Client: How does a nanobody grip a site that mixes acidic and basic side chains, exposed backbone and a small greasy patch? The target is an HTH cro/C1-type domain-containing protein.

The target sequence is MRTRIKEFRARHDLTQVDLTRMVNVRRETIVFLEKGEYNPPLKLAAKISYQFHEPIEVVFLFDSDELH

The starting nanobody is QVQLVESGGGLVQAGGSLRLSCAASGNIYKIMRMGWYRQTPGSQRELVATIRYREKYYAGNTNYVDSVKGRFTISGDNAKNTVYLQMSSLKPEDTAVYYCNLLAEYSRSREYGSYWGQGTQVTVSS

Co-folded model of the target and the binder:
Amino acid sequence: MRTRIKEFRARHDLTQVDLTRMVNVRRETIVFLEKGEYNPPLKLAAKISYQFHEPIEVVFLFDSDELH
Amino acid sequence: QVQLVESGGGLVQAGGSLRLSCAASGNIYKIMRMGWYRQTPGSQRELVATIRYREKYYAGNTNYVDSVKGRFTISGDNAKNTVYLQMSSLKPEDTAVYYCNLLAEYSRSREYGSYWGQGTQVTVSS
């Protein structure tokens, strides 16, 4: 899974720390999400996307290989 | 319990100026960032400018969208929990509803709340 979290954070002038406190997770969670090394629960993905005013599928991108 | 009240919007001719104000009130523990967004019908809210608090004699960290750099200035009054947007050299494409946004710690738990005003209309006629 790939994400556009870093792109949208920059667009909204938000740091990783800001985002972690807005969605109430540890900073490591956001770091791993931005690296594509963590698949978030649906609610967390929705909360992050909500802060950016974007649909989940715009922020969180699955390769076709991942959608067996 | 947190309220944001925008003021200063209105109708102005192209090339003109407006100053928007946003006052935050209520049970605010610690302000991290204030800012302005704008929105036209059928579009997403766009970030316009942000300011992060520092000590008064240091300039606050500010950020602007490229389309307003050099024309808009964001500033703050820490004592009044108020942020201003000085808008100069206004263009018709600046026509939008302008929303104030506040990021603040909700409590000593260090959780953030994101709060929005009701918006103020800015209309720039050609």
């Amino acid at each position: 899974m790939r994400t556009r979290i870093k792109e949208f954070r920059a667009r909204h002038d938000l740091t990783q720390v800001d985002l972690t406190r807005m969605v109430n997770v540890r900073r490591e969670t956001i770091v791993f999400l931005e690296k594509g090394e963590y698949n978030p629960p649906l609610k967390l993905a929705a909360k992050i996307s909500y802060q950016f005013h974007e649909p989940i599928e715009v922020v969180f991108l699955f390769d076709s290989d991942e959608l067996h | 319990q947190v309220q944001l009240v925008e003021s200063g919007g209105g109708l102005v001719q192209a090339g003109g100026s407006l100053r928007l104000s946003c006052a935050a009130s209520g049970n605010i523990y610690k302000i991290m960032r204030m800012g302005w967004y704008r929105q036209t019908p059928g579009s997403q809210r766009e970030l316009v400018a942000t300011i992060r608090y520092r000590e008064k004699y240091y300039a606050g960290n500010t950020n602007y969208v490229d389309s307003v750099k050099g024309r808009f200035t964001i500033s703050g009054d820490n004592a009044k929990n108020t942020v201003y947007l000085q808008m100069s050299s206004l263009k018709p494409e600046d026509t939008a509803v302008y929303y104030c946004n506040l990021l603040a710690e909700y409590s000593r738990s260090r959780e953030y709340g994101s709060y929005w005003g009701q918006g103020t209309q800015v209309t720039v006629s050609s």

Consultant: It needs to pair charges, supply hydrogen bonds and cover the patch all at once. Every structure and binding effect here comes from computation, with nothing measured. Numbering runs sequentially along each chain, without an antibody scheme.

Client: The binder's R33, in CDR1, hydrogen-bonds to the backbone of target H12 and D13, and its E111, in CDR3, bonds to target N24. What's the verdict on R33->K/E111->Y?

Consultant: Neutral, with predicted binding about the same. Both newcomers keep those contacts, suggesting that lysine can serve as a long, positive donor too. The starting design stays.

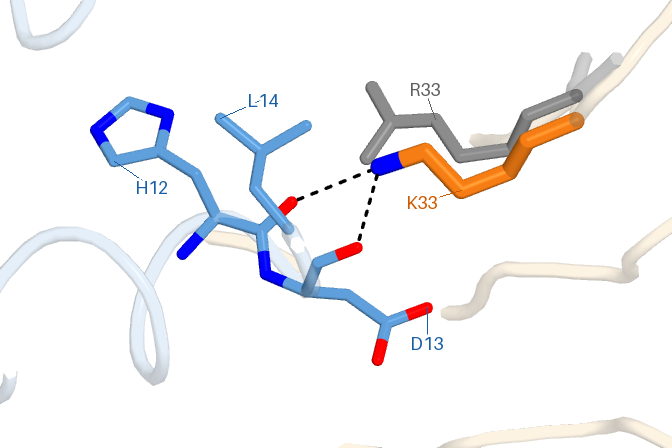
R33->K beside target H12, D13 and L14, with the old side chain gray, the new one orange and target residues blue. In every panel, a dashed line is a polar contact in that particular model; the text follows the consensus of the predictions, so the two can differ.

Client: In CDR3, Y112 lies against target D18, R21 and M22, while S114 grazes target M22 and Q51. Does Y112->T/S114->W outperform the start?

Consultant: Yes, in the predictions, and it becomes the best design so far. T112 touches less, but W114 covers target L14 and M22 and bonds to the Q51 backbone. Burying that greasy patch probably helps, though the replacements aren't separated.

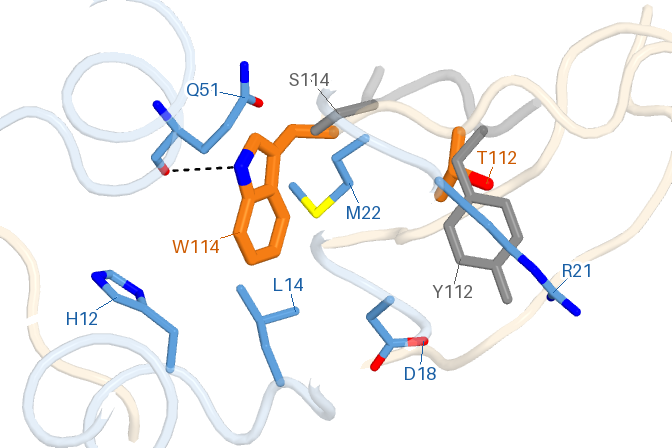
Y112->T/S114->W near target L14, R21, M22 and Q51.

Client: Tell me what R33->H/L103->W does to affinity. R33 holds the target backbone, and L103, in CDR3, rests on target D18 and M22.

Consultant: It lowers predicted affinity sharply, and no reliable pose emerges. Histidine may fall short of the backbone, or tryptophan may crowd the space.

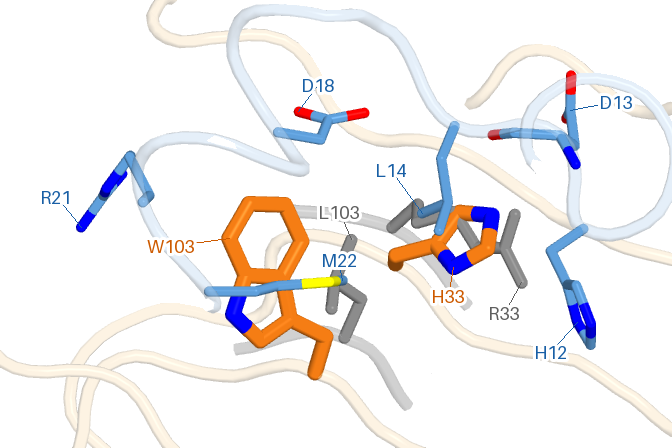
R33->H/L103->W near target H12, D13, D18 and M22.

Client: R52, in CDR2, forms a salt bridge with target D18 and bonds to the D13 backbone. The binder's E105 pairs with target R21, which E111 now only brushes. Claim: R52->L/E105->M/E111->D binds about as well as the best design so far. True or false?

Consultant: False; it is predicted to bind far worse, with no dependable placement. Leucine and methionine cannot form salt bridges, a plausible cause.

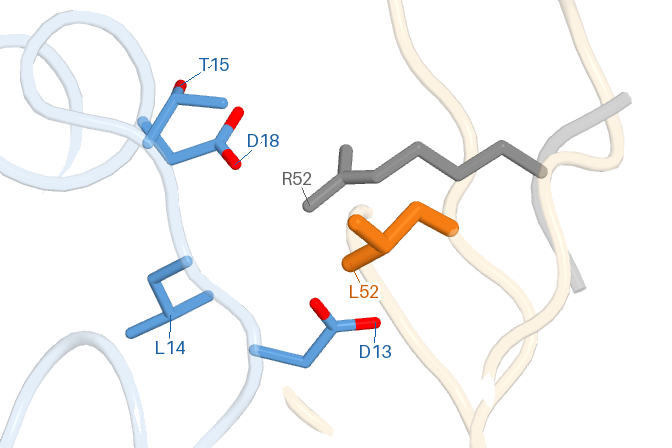
R52->L beside target D13, T15 and D18.

Client: What's the verdict on R33->N/L103->I, at the binder's backbone contact and the leucine against target M22?

Consultant: Strongly unfavourable for predicted binding, and the pose is uncertain. Asparagine is short and neutral, and isoleucine branches near the backbone, so either could spoil the fit.

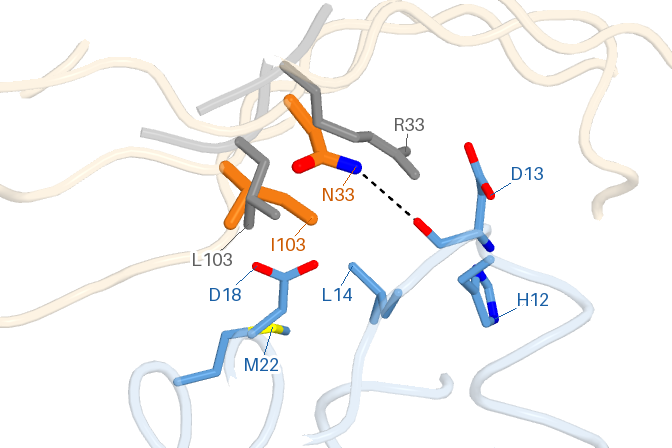
R33->N/L103->I near target H12, D13, D18 and M22.

Client: R52 pairs with target D18, and T112 touches target R21 and M22. Does R52->Y/T112->Y outperform the best design so far?

Consultant: No, its predicted binding is much weaker, without a settled pose. Tyrosine already occupies 112 in the starting design, so suspicion falls on losing R52.

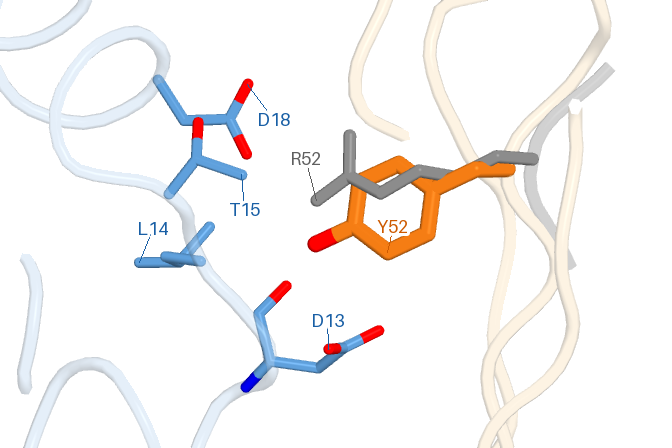
R52->Y, laid onto the earlier design's pose, beside target D13 and D18.

Client: Take those same positions plus the binder's G113, which has no steady contact. What does R52->G/T112->Y/G113->S do to affinity?

Consultant: It lowers it in the model. Y112 regains its packing and backbone bond with target R21, but G52 and S113 hold nothing. The recovered contacts apparently cannot make up for the missing salt bridge.

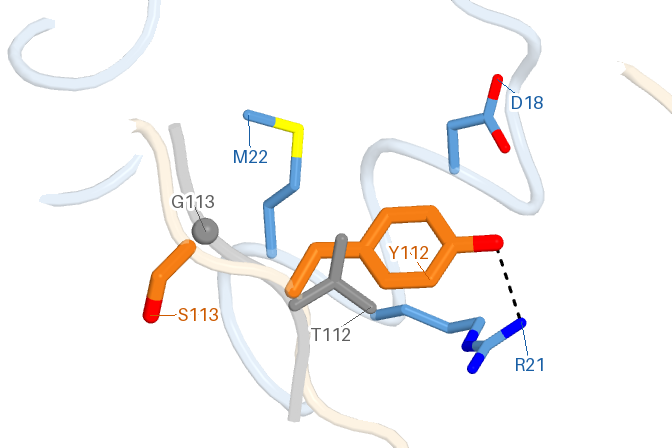
T112->Y/G113->S near target D18, R21 and M22.

Client: The binder's R110 sits near target R21, a like charge, which T112 also touches, and R52 pairs with target D18. True or false: R52->Y/R110->S/T112->S leaves binding about equal?

Consultant: False; computed binding is far worse, with no trustworthy pose. Any relief from repulsion seems outweighed, perhaps again by losing R52.

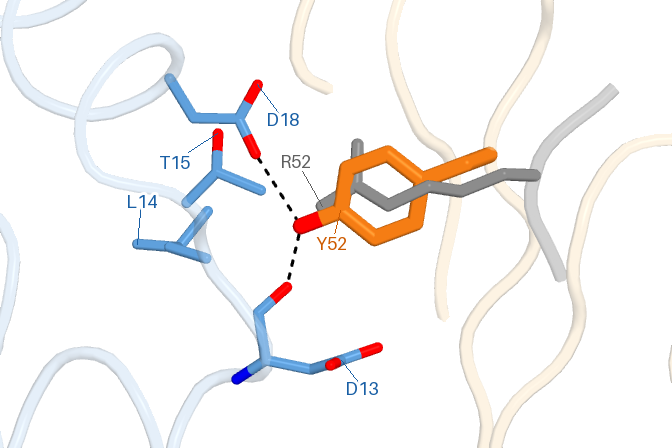
R52->Y beside target D13, L14 and D18.

Client: R33 and R52 hold the backbone around target D13, and L103 meets target M22. What's the verdict on R33->Y/R52->K/L103->V?

Consultant: Very unfavourable by prediction, with no clear binding arrangement. Lysine keeps the charge at 52, but with three replacements together I can't tell whether it could substitute.

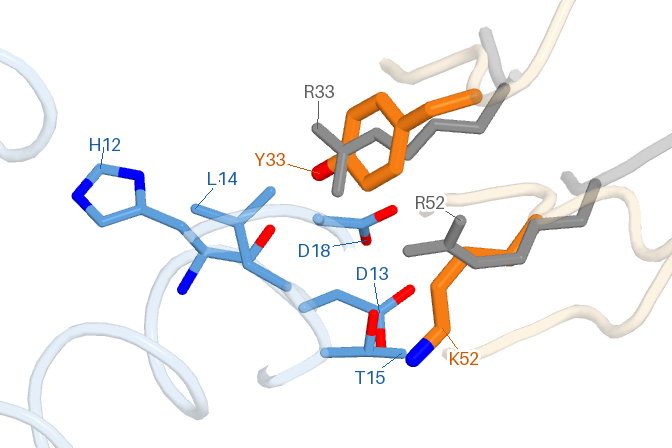
R33->Y/R52->K, laid onto the earlier design's pose, near target H12, D13 and D18.

Client: E55, in CDR2, has no steady target contact, and T112 rests on target R21 and M22. Does E55->K/T112->R outperform the best design so far?

Consultant: Yes, it is predicted to bind better and takes over. R112 forms a salt bridge with target D18 and a backbone bond with R21, although the binder's E105 loses its pairing with R21. The new bridge is the likelier cause, but K55, while touching nothing, could help through overall charge.

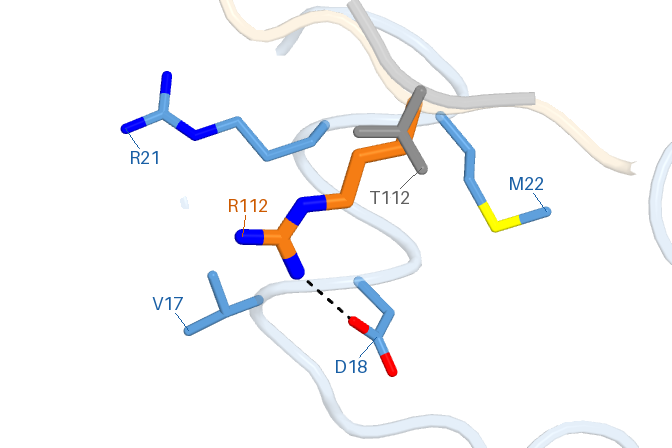
T112->R among target V17, D18, R21 and M22.

Client: T50, in CDR2, hydrogen-bonds to target D13, and R112 now pairs with target D18. Tell me what T50->I/R112->N does to affinity.

Consultant: It greatly lowers modelled affinity. I50 merely leans on target D13, and N112 on R21 and M22. Both acids lose a polar partner, which probably explains the drop.

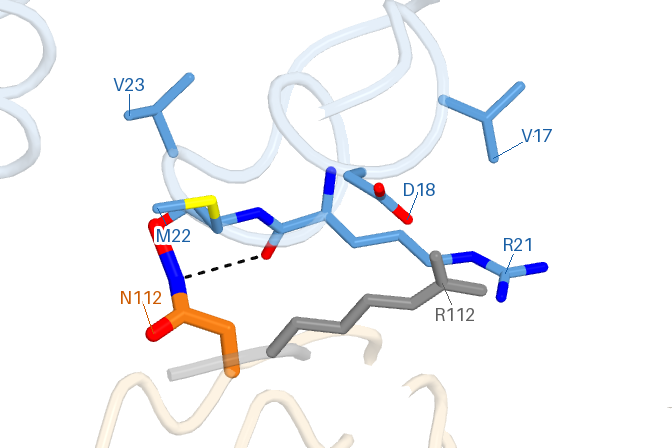
R112->N near target D18, R21 and M22.

Client: T50 and R52 bond to target D13, and R110 lies near target R21. Claim: T50->N/R52->N/R110->K binds about as well as the best design so far. True or false?

Consultant: False; predicted binding is much poorer, and no convincing pose appears. Asparagine can donate hydrogen bonds, but at 52 it presumably lacks the reach and charge for target D18.

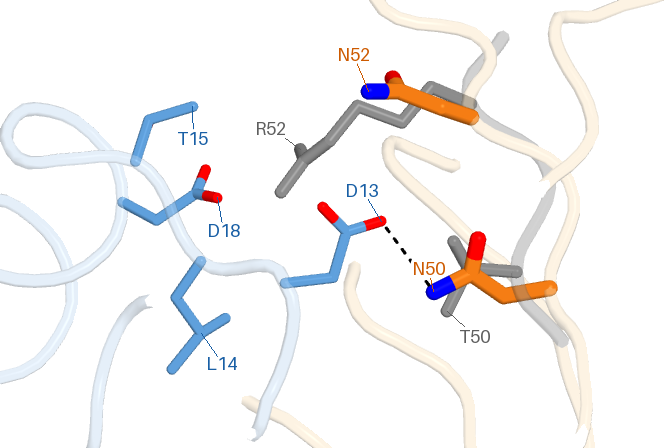
T50->N/R52->N near target D13 and D18.

Client: L103 and R112 both meet target D18. What's the verdict on L103->D/R112->S?

Consultant: Unfavourable, with far weaker predicted binding and an unresolved pose. An acid placed beside target D18, just as a positive partner leaves, would probably be repelled.

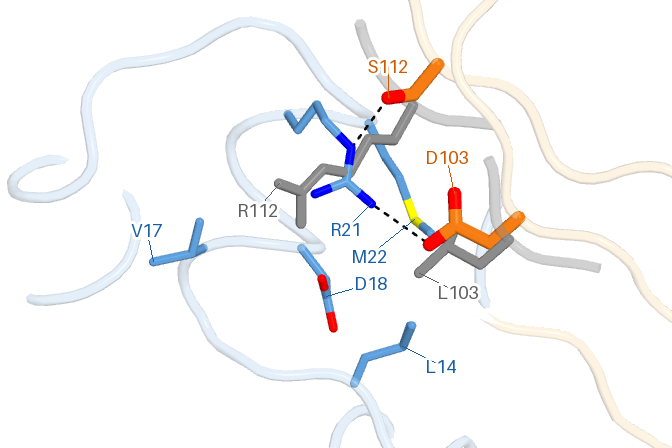
L103->D/R112->S near target D18, R21 and M22.

Client: R33 bonds to the backbone of target H12 and D13, and R110 neighbours target R21. Does R33->Q/R110->S outperform the best design so far?

Consultant: No, it underperforms by a wide margin in the predictions. S110 rests against target R21 without repulsion, but Q33 only skims H12 and D13. The lost backbone bonds look responsible.

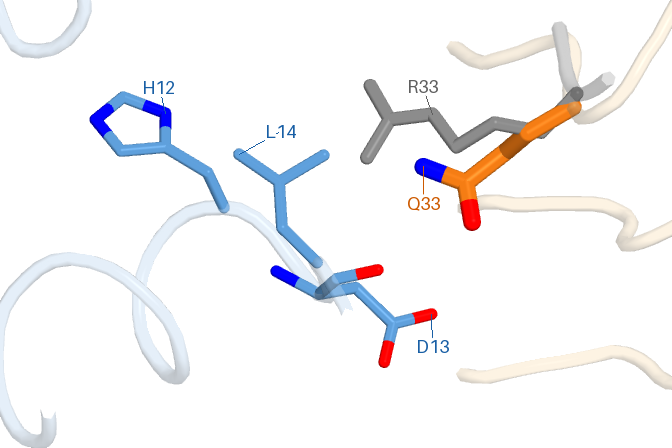
R33->Q beside target H12, D13 and L14.

Client: M32 in CDR1 and Y106 in CDR3 have no steady contacts, and E111 grazes target R21 and N24. What does M32->S/Y106->L/E111->N do to affinity?

Consultant: It raises predicted affinity, making this the best design so far. S32 hydrogen-bonds to target D18, while L106 and N111 touch little or nothing. The binder's R112 also settles against D18, and R110 no longer sits close to target R21. These shifts may all help, and no replacement can be credited alone.

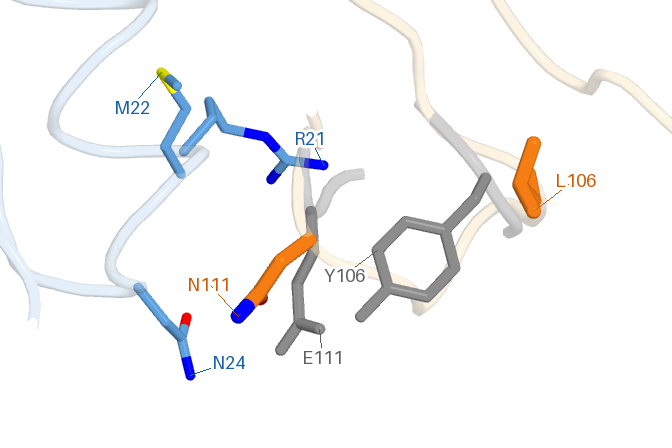
Y106->L/E111->N near target R21, M22 and N24.

Client: R52 and R112 both pair with target D18, and W114 covers target H12, L14 and M22. True or false: R52->H/R112->Y/W114->S leaves binding about equal?

Consultant: False; it is expected to bind far worse. Y112 hydrogen-bonds to target D18, but H52 and S114 hardly reach the target, and S32 loses its bond. Giving up the salt bridges and the hydrophobic cover is the likely cost.

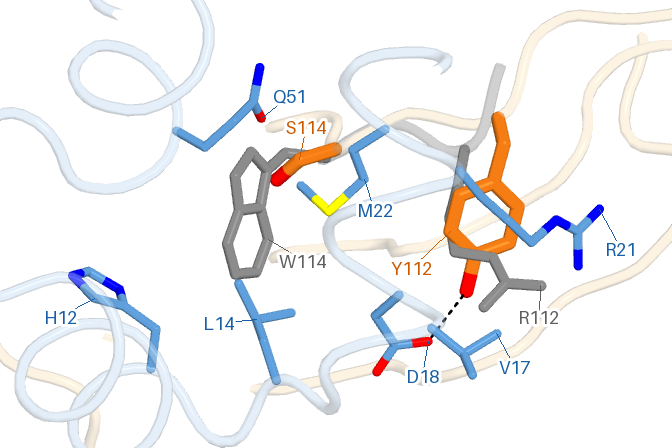
R112->Y/W114->S near target L14, D18, M22 and Q51.

Client: What's the verdict on R52->Y/W114->I, at the D18 partner and the ring over the target's greasy patch?

Consultant: Heavily unfavourable for computed binding, with no credible pose. Isoleucine is greasy but smaller and cannot bond to the target's Q51 backbone, though losing R52 might be enough by itself.

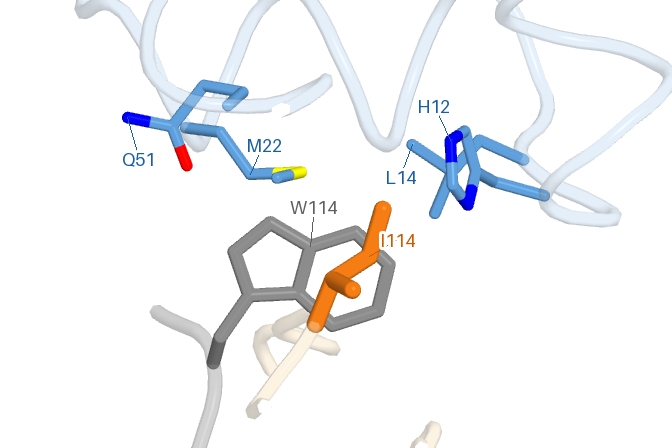
W114->I near target H12, L14, M22 and Q51.

Client: R52 pairs with target D18, while L103 and W114 share target M22. Does R52->T/L103->I/W114->Y outperform the best design so far?

Consultant: No, predicted binding is far weaker and the placement is unreliable. Tyrosine keeps a ring at 114, but the accompanying replacements obscure whether that suffices.

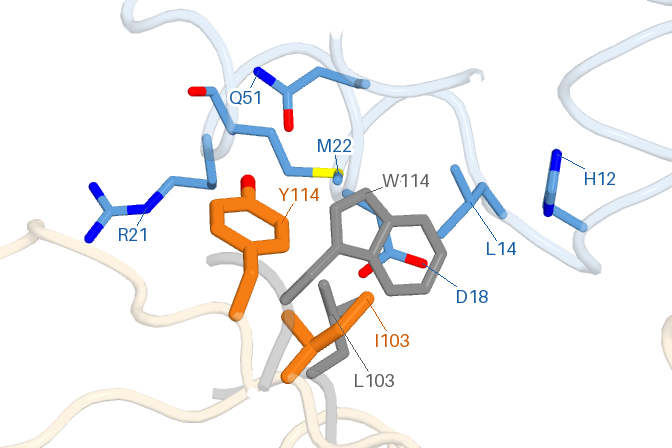
L103->I/W114->Y, laid onto the earlier design's pose, near target L14, D18, M22 and Q51.

Client: Which design comes out best overall?

Consultant: The one carrying M32->S/E55->K/Y106->L/E111->N/Y112->R/S114->W. It is predicted to bind far better than the start, with moderate confidence in its interface.

Its sequence is QVQLVESGGGLVQAGGSLRLSCAASGNIYKISRMGWYRQTPGSQRELVATIRYRKKYYAGNTNYVDSVKGRFTISGDNAKNTVYLQMSSLKPEDTAVYYCNLLAELSRSRNRGWYWGQGTQVTVSS

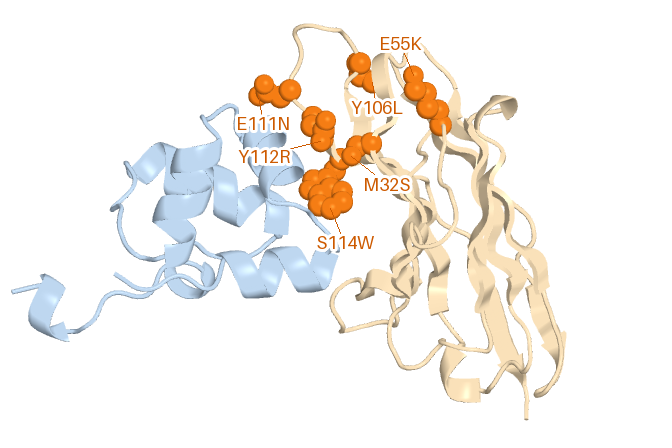
The final complex, target pale blue and binder pale orange, with side chains that differ from the start as orange spheres.

Client: What does this target want from a binder?

Consultant: The predictions favor positive and hydrogen-bonding partners around target D18, here R52, R112 and S32. They favor a long, positive donor at binder position 33 for the H12 and D13 backbone, and a small hydroxyl at 50 for the D13 side chain. The target's L14 and M22 patch suits tryptophan at 114, with leucine at 103 alongside. The binder's E105 pairs with target R21 in the final model, and framework Y37 and L47 rest against target H12.

Designs that replace R52 or L103, or put a neutral residue at 33, all fare worse in the predictions, though always with other replacements present. Avoid those changes, along with acids near target D18 and small side chains over the greasy patch.